The surface that this minibinder covers is a stretch of beta sheet, with a few adjoining loops, on a lipocalin-like domain-containing protein from Hyphomicrobiales. It offers an exposed tyrosine and an isoleucine among arginines and small polar side chains. All structures and binding effects described here are computed rather than measured, and may be mistaken.

Target sequence: MKPLIRKAAPVLLATAALAGVFMSTPSKLASASAVDGLLGSWRGGGTARYTSGSERLSCNAYYRGGGSSLGLSVICNSPTSKVHIRSNLRVSGNSVSGSWEERTYNAAGSASGSLTPGRLNIRISGTVNGSMTVNFTQSRQSVSISTTGTSLRGVSMSLSRSG

Starting binder, 83 residues: MKLEIILTQDEGAELFEIMSENPKYDLSIFGFDFFLDKNGKVKAKFYPKDEKGKKLSKEKREEYKKILKELYELVEKIRKRNQ

Predicted structure:
């Protein structure tokens, strides 16, 4: 008969070590909190900057999802144009990745970046290249977008929720 | 008159986009806000906007009520499509 005592002891120690590893995941809770802080509707205005000048925007934004997903719709109107952006993003830890489309000018591509409490940073690529930064609290957000390869150079927005 | 309705997040996205793209709903007399509740549902609120603290005229209140009725019918169509 084989002595099994020594084999049983290593298994118990390994189980304890695995339990300790799983207790160190506070960053997932912070990422889920950060997504929840965006969810719902936001309204406000901003400025679009073009190579030829600038104009005021009226914008509505809606964020959906939670946990590991973040979908968004942004609709802006100006005297000369309408912008309709959709994006579906996956959140993993602090990393964000997914796709975007703009439905008025038929632009589309990929998005990648980070989401931390109160801050979303995204690099966009595809038909248009650029970046987007969102800084937000529970009731206010600011959005800064920079683009290249188009007559639109950037967008700045200030949004709030009512409630 | 105010209205609050509960939607799924996908129903809320569809409604939000329709409302945001249609100038009928971007009136100075009509407000809407969507909030996430604790169950992961959307609470959509609709309300008359006072014009900088001024009472709406009778005509504008009637216009608001017509828009609210049309909105309720839109919500029911969206709910049926997403069942």
């Amino acid at each position: 008969m084989k002595p099994l005592i020594r084999k049983a002891a290593p298994v118990l120690l390994a189980t304890a070590a695995l339990a300790g590893v799983f207790m160190s995941t506070p960053s997932k809770l912070a990422s889920a909190s950060a997504v929840d802080g965006l969810l719902g509707s936001w309204r406000g205005g901003g400025t679009a900057r073009y190579t030829s000048g600038s104009e005021r925007l009226s914008c509505n934004a809606y964020y959906r999802g939670g946990g590991s997903s973040l979908g968004l719709s942004v609709i802006c109107n100006s005297p000369t144009s309408k912008v309709h952006i959709r994006s579906n993003l996956r959140v993993s830890g602090n990393s964000v990745s997914g796709s975007w489309e703009e439905r008025t000018y038929n632009a589309a591509g990929s998005a990648s970046g980070s989401l931390t409490p109160g801050r979303l940073n995204i690099r966009i690529s595809g038909t248009v290249n650029g970046s987007m930064t969102v800084n937000f609290t529970q009731s206010r957000q600011s959005v800064s977008i920079s683009t290249t390869g188009t007559s639109l150079r950037g967008v700045s927005m200030s949004l709030s929720r009512s409630g | 008159m105010k209205l609050e309705i509960i939607l799924t997040q996908d129903e809320g996205a569809e409604l939000f986009e329709i409302m945001s793209e249609n100038p009928k709903y971007d009136l100075s007399i009509f407000g809407f806000d969507f909030f996430l509740d604790k169950n992961g549902k959307v609470k959509a609120k609709f309300y008359p906007k006072d014009e900088k603290g001024k009472k709406l005229s009778k005509e504008k209140r009637e216009e608001y009520k017509k828009i609210l009725k049309e909105l309720y019918e839109l919500v029911e169509k969206i709910r049926k499509r997403n069942q």

The binder's first helix lies across target N60, Y62, R64 and I75, while its second strand runs alongside target S41. Each mutant is made from the incumbent, the best design so far, and compared with it.

## Mutant 1: Q9R

Binder Q9, in the first helix, hydrogen-bonds through its backbone to target Y62 and also bonds to the backbone of target G65. With arginine here, the design is predicted to bind far worse. No reliable bound structure emerges, so the cause is uncertain, but a longer, positive side chain may fit poorly beside target R64.

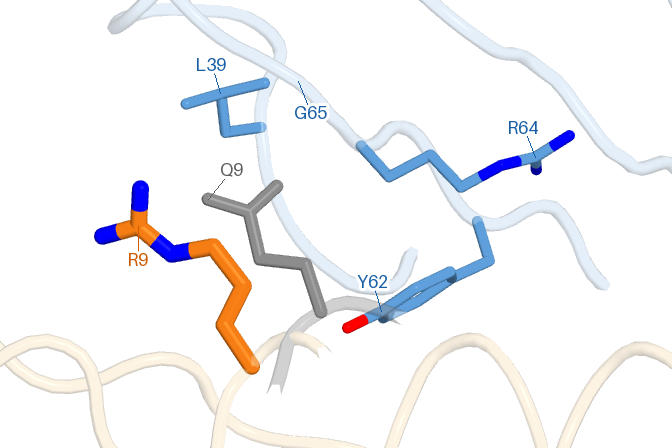
Q9R near target Y62, R64 and G65, with the old side chain gray, the new one orange and target residues blue. Only one of the repeated predictions is pictured each time, with dashes for its possible hydrogen bonds; only those that persist from model to model count as bonds in the text.

## Mutant 2: F32W+F35Y

In the binder's second strand, F32 rests against target R43, and F35 grazes target S162 and G163. The double mutation leaves predicted binding about the same and is not kept. W32 stays against R43 and adds a backbone hydrogen bond to it, while Y35 only brushes target G40. Binder A13 loses its packing against target Y62 and R64, so gains and losses may cancel.

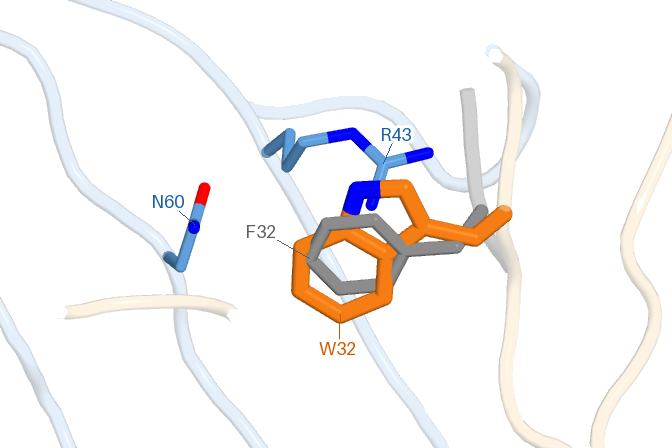
F32W beside target R43 and N60.

## Mutant 3: L36M

Binder L36, further along that strand, touches target L39. The methionine mutant comes out ahead in the prediction and becomes the incumbent. M36 keeps the L39 contact and also reaches target Y62, while binder F32 gains a backbone hydrogen bond to target R43. A flexible, unbranched side chain may settle more easily into this hydrophobic patch.

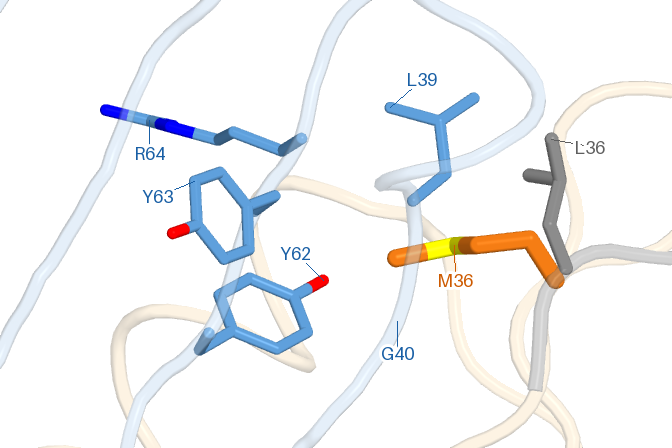
L36M with target L39, Y62 and R64.

## Mutant 4: F16Q+D33S

Binder F16 extends from the helix over target S41, N60, A61, Y62 and S73, while binder D33 lies against target S162 and hydrogen-bonds to its backbone. Together the mutations are predicted to destabilize the complex severely. The mutant has no dependable docked position. Losing the broad aromatic ring is a plausible cause, although this pair cannot separate the two effects.

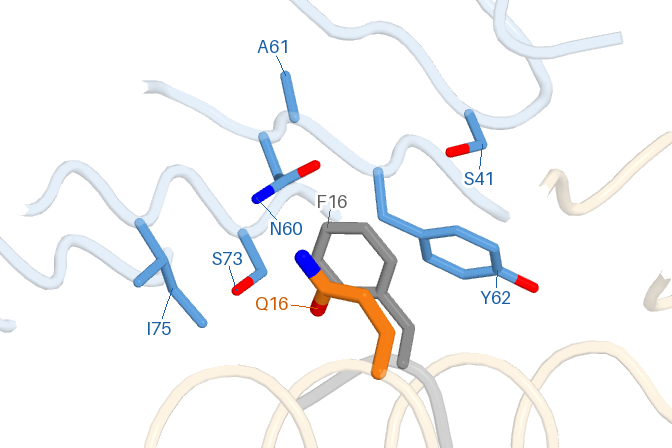
F16Q among target N60, A61, Y62 and S73.

## Mutant 5: E17Q

Binder E17 forms a salt bridge with target R86, hydrogen-bonds to target S73 and lies against I75 and H84. Replacing it with glutamine is expected to reduce affinity. Q17 still touches I75 and H84, but it loses S73 and makes only a neutral hydrogen bond to R86. Since the two side chains are nearly the same size, the negative charge probably matters.

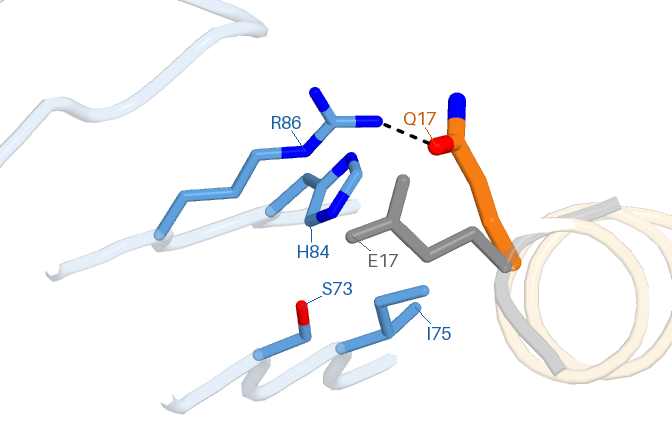
E17Q facing target S73, I75, H84 and R86.

## Mutant 6: A13L+G31D

Binder A13 sits against target Y62 and R64, and binder G31, in the second strand, is only just within reach of target R43. The pair is computed to be favorable and joins L36M in the incumbent. L13 meets the same partners with a larger hydrophobic surface, and D31 forms a salt bridge with R43. Either better packing or charge pairing could account for the gain, as neither mutation is tried alone.

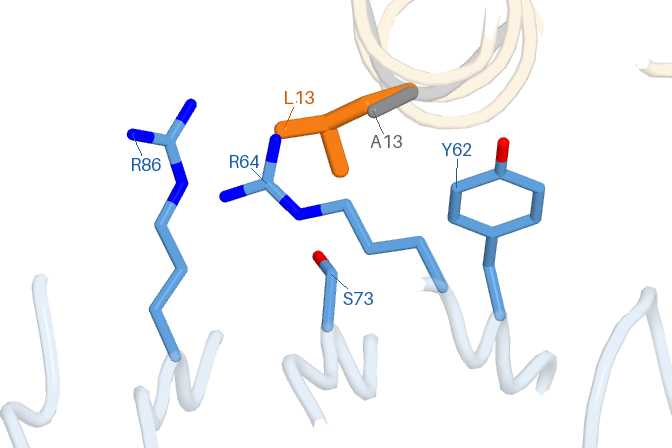
A13L against target Y62 and R64.

## Mutant 7: K38E

Binder K38 lies in a loop and has no lasting contact with the target. Reversing its charge makes no appreciable difference to the prediction, so lysine stays. E38 also finds no partner, which suggests that an acid must be placed near the target's arginines to benefit from them.

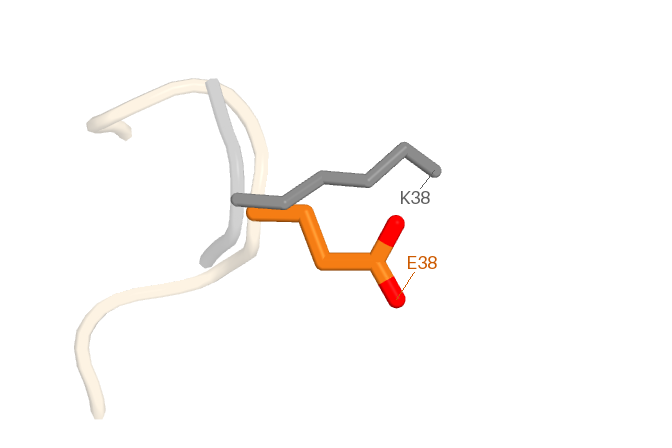
K38E, with no target residue close enough to be drawn.

## Mutant 8: D33I

Binder D33 nestles against target S162 and hydrogen-bonds to both its side chain and its backbone. With isoleucine, predicted affinity is essentially unchanged, and the incumbent stands. I33 merely skims target S41, R161 and S162, while binder L13 and M36 gain contacts with target Y62. The bonds to S162 seem either to contribute little or to be easily offset.

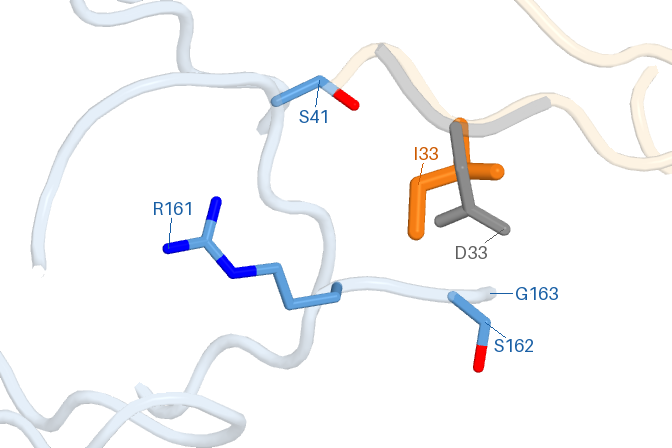
D33I near target S41, R161 and S162.

## Mutant 9: R79I

Binder R79 belongs to the second helix and does not engage the target. The isoleucine mutant is predicted to bind about as well and is set aside. I79 likewise stays clear of the interface, which probably explains why so different a side chain has so little effect.

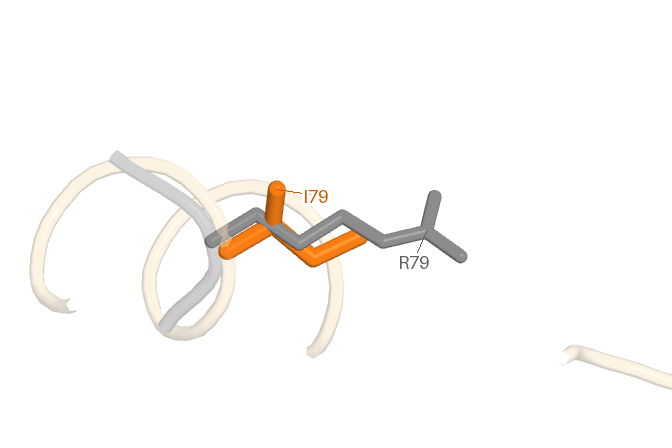
R79I, with no target residue near enough to be shown.

## Mutant 10: E21M+F34V

Binder E21 touches target I75 and hydrogen-bonds to H84. Binder F34 pairs backbone to backbone with target S41 and lays its ring against S41 and Y62. This mutant comes out far behind in the prediction.

M21 contacts I75 and target K82 but cannot keep the H84 bond. V34 retains a hydrogen bond to S41 and touches Y62, yet the backbone pairing is gone, as is the bond from binder S20 to target N60. Disturbed strand pairing is a likely contributor, though either mutation could be responsible.

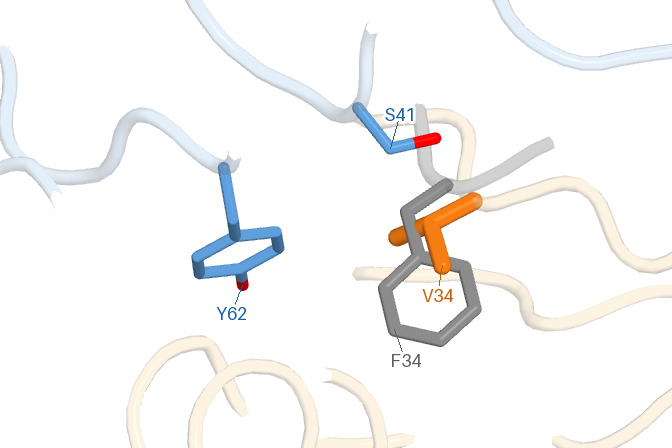
F34V next to target S41 and Y62.

## Mutant 11: F30L

Binder F30, in the second strand, makes no persistent contact with the target. Leucine is computed to be neutral here and is not adopted. L30 does not reach the target either, and the binder appears to tolerate the smaller side chain.

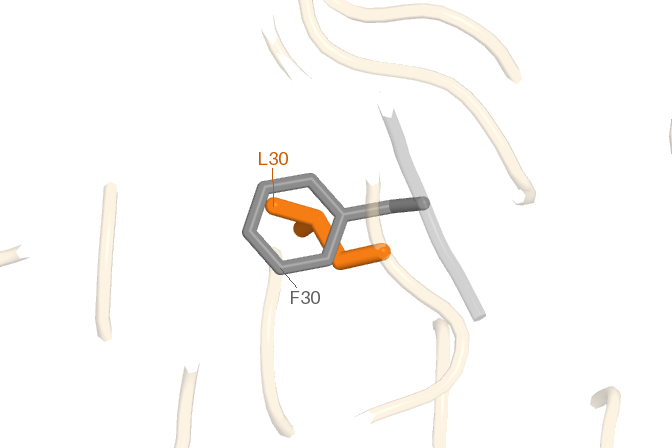
F30L, with no target residue in drawing range.

## Mutant 12: F30Y

The same binder phenylalanine, which has no regular partner on the target, now receives a hydroxyl group. The mutation is expected to enhance affinity and is carried forward. Y30 remains out of contact, while binder L13 gains a backbone hydrogen bond to target Y62 and binder Y47 loses its bond to target S162. These contacts do not explain the gain, which may come indirectly through the binder's own structure.

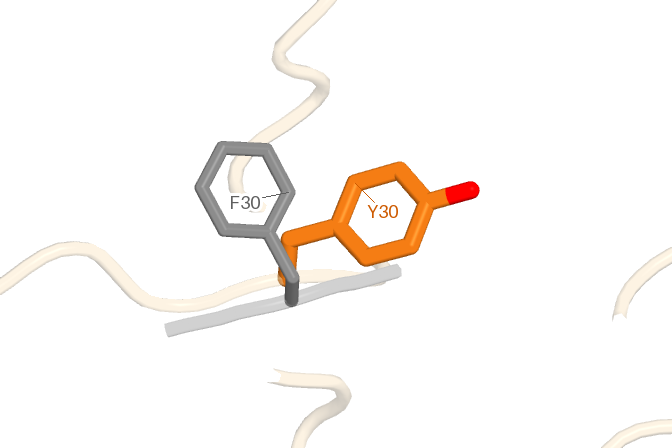
F30Y, with no target residue close enough to appear.

## Mutant 13: Q9Y+Y47L

Binder Q9 leans on target R64 and makes its hydrogen bonds with Y62 and G65. Binder Y47, in the third strand, lightly touches target S162 and G163. The combination is computed to be strongly unfavorable. Y9 keeps the Y62 and R64 contacts but loses the bond to G65, and L47 falls away from the target. Together with Q9R, this suggests that glutamine suits the site better than larger residues do, although Y47L may share the blame.

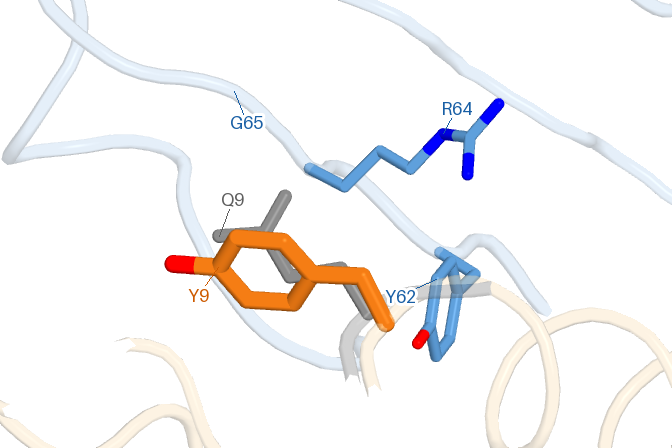
Q9Y beside target Y62, R64 and G65.

## Mutant 14: E17D

In the incumbent, binder E17 pairs with target R86, hydrogen-bonds to S73 and H84, and fits against S73, I75 and H84. The shorter acid is predicted to bind worse. D17 preserves the salt bridge and hydrogen bonds but no longer packs against S73 or I75, and binder L13, S20 and E21 also lose contacts. Read alongside E17Q, this implies that the site needs both the charge and the length of glutamate.

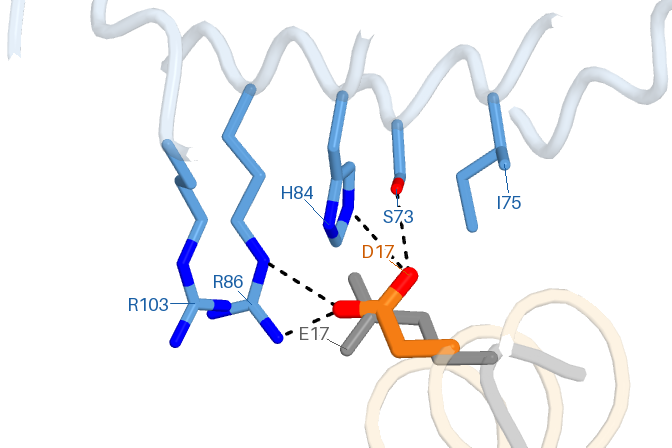
E17D with target S73, I75, H84 and R86.

## Mutant 15: F16L

The ring of binder F16 covers target N60, A61, Y62 and S73. Substituting leucine is expected to reduce affinity sharply. As with F16Q+D33S, no trustworthy bound arrangement is found, and here position 16 alone is responsible. Hydrophobicity by itself seems insufficient, presumably because leucine cannot cover the sheet as a flat ring does.

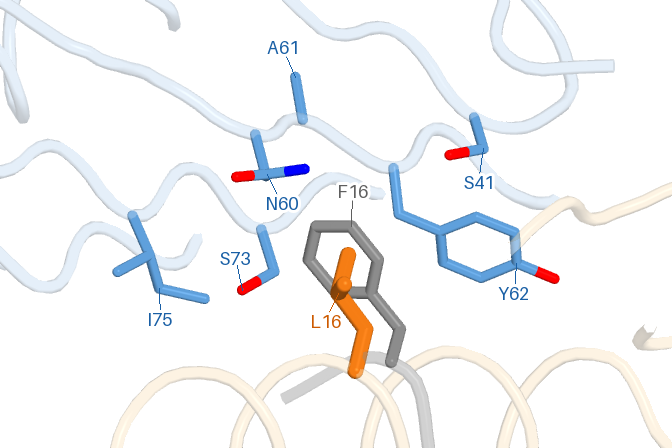
F16L over target N60, A61, Y62 and S73.

## Mutant 16: D33N

Binder D33 now has a salt bridge with target R43 as well as its hydrogen bond and packing with S162. Asparagine leaves the predicted stability of the complex much as it was, and aspartate is retained. N33 gives up the salt bridge but bonds to both the side chain and backbone of S162, which binder D31 also reaches. As with D33I, the charge at this position appears dispensable.

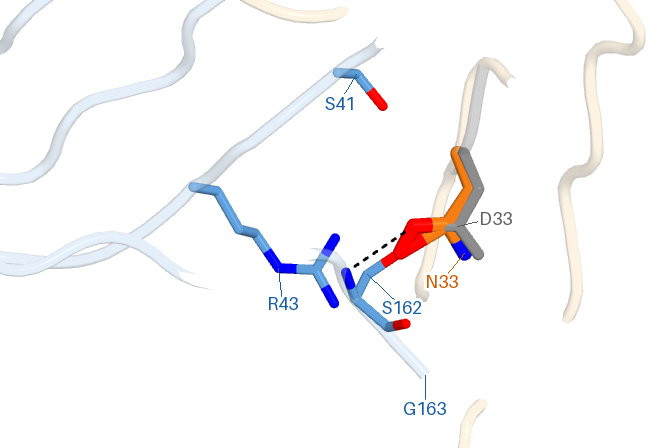
D33N near target R43 and S162.

## Mutant 17: G12Y

Binder G12, in the first helix, makes only glancing contact with target Y62. Tyrosine is predicted to destabilize the complex greatly. Y12 does press against Y62 and hydrogen-bond to target S41, but binder L13 loses its backbone bond to Y62, and binder F32 and D33 lose their polar links to target R43. The bulky ring probably crowds a close approach and displaces its neighbors.

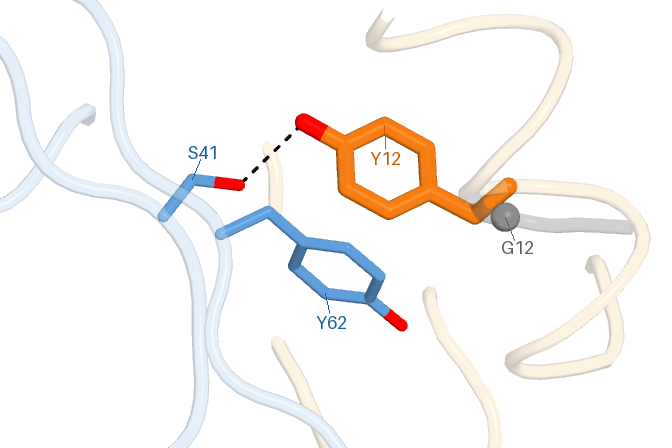
G12Y beside target S41 and Y62.

## What the target wants from a binder

The best design carries A13L+F30Y+G31D+L36M. It is predicted to bind far better than the starting design, and its interface is modelled with confidence.

Final binder: MKLEIILTQDEGLELFEIMSENPKYDLSIYDFDFFMDKNGKVKAKFYPKDEKGKKLSKEKREEYKKILKELYELVEKIRKRNQ

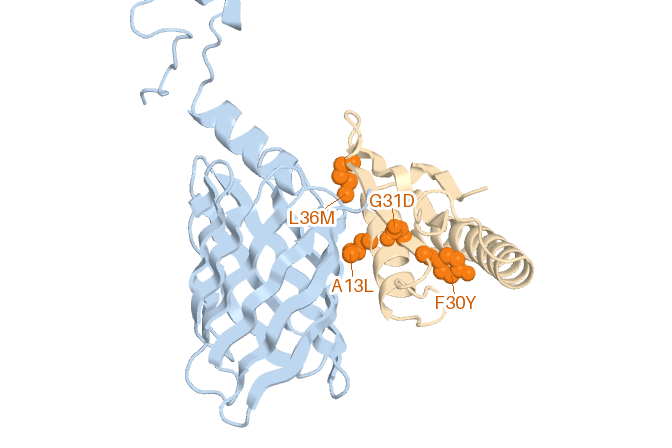
The final complex, with the target pale blue, the binder pale orange and side chains that differ from the start as orange spheres.

The predictions favor a binder that surrounds target Y62 with hydrophobic side chains and keeps its strand paired with target S41. The clearest preferences lie in the binder's first helix: phenylalanine at 16 over target N60 to Y62, glutamate at 17 to reach target R86 while packing against I75, glutamine at 9 near target G65, and little bulk at 12. Binder D10 pairs with target R64 and S20 with target N60, though neither is tested.

In the binder's strand, the predictions favor methionine at 36 against target L39, and tyrosine at 30 for reasons that remain unclear. Leucine at 13 and aspartate at 31 are supported only as a pair, and the D31 salt bridge does not persist in the final model. Binder F34 and E21 are best kept, since changing them together carries a large predicted cost. Positions 33, 38 and 79 tolerate the single substitutions tried.

The changes to avoid, by these predictions, are removing the ring at 16, shortening or neutralizing the acid at 17, and placing large side chains at 9 or 12, where a new contact may come at the expense of the existing fit.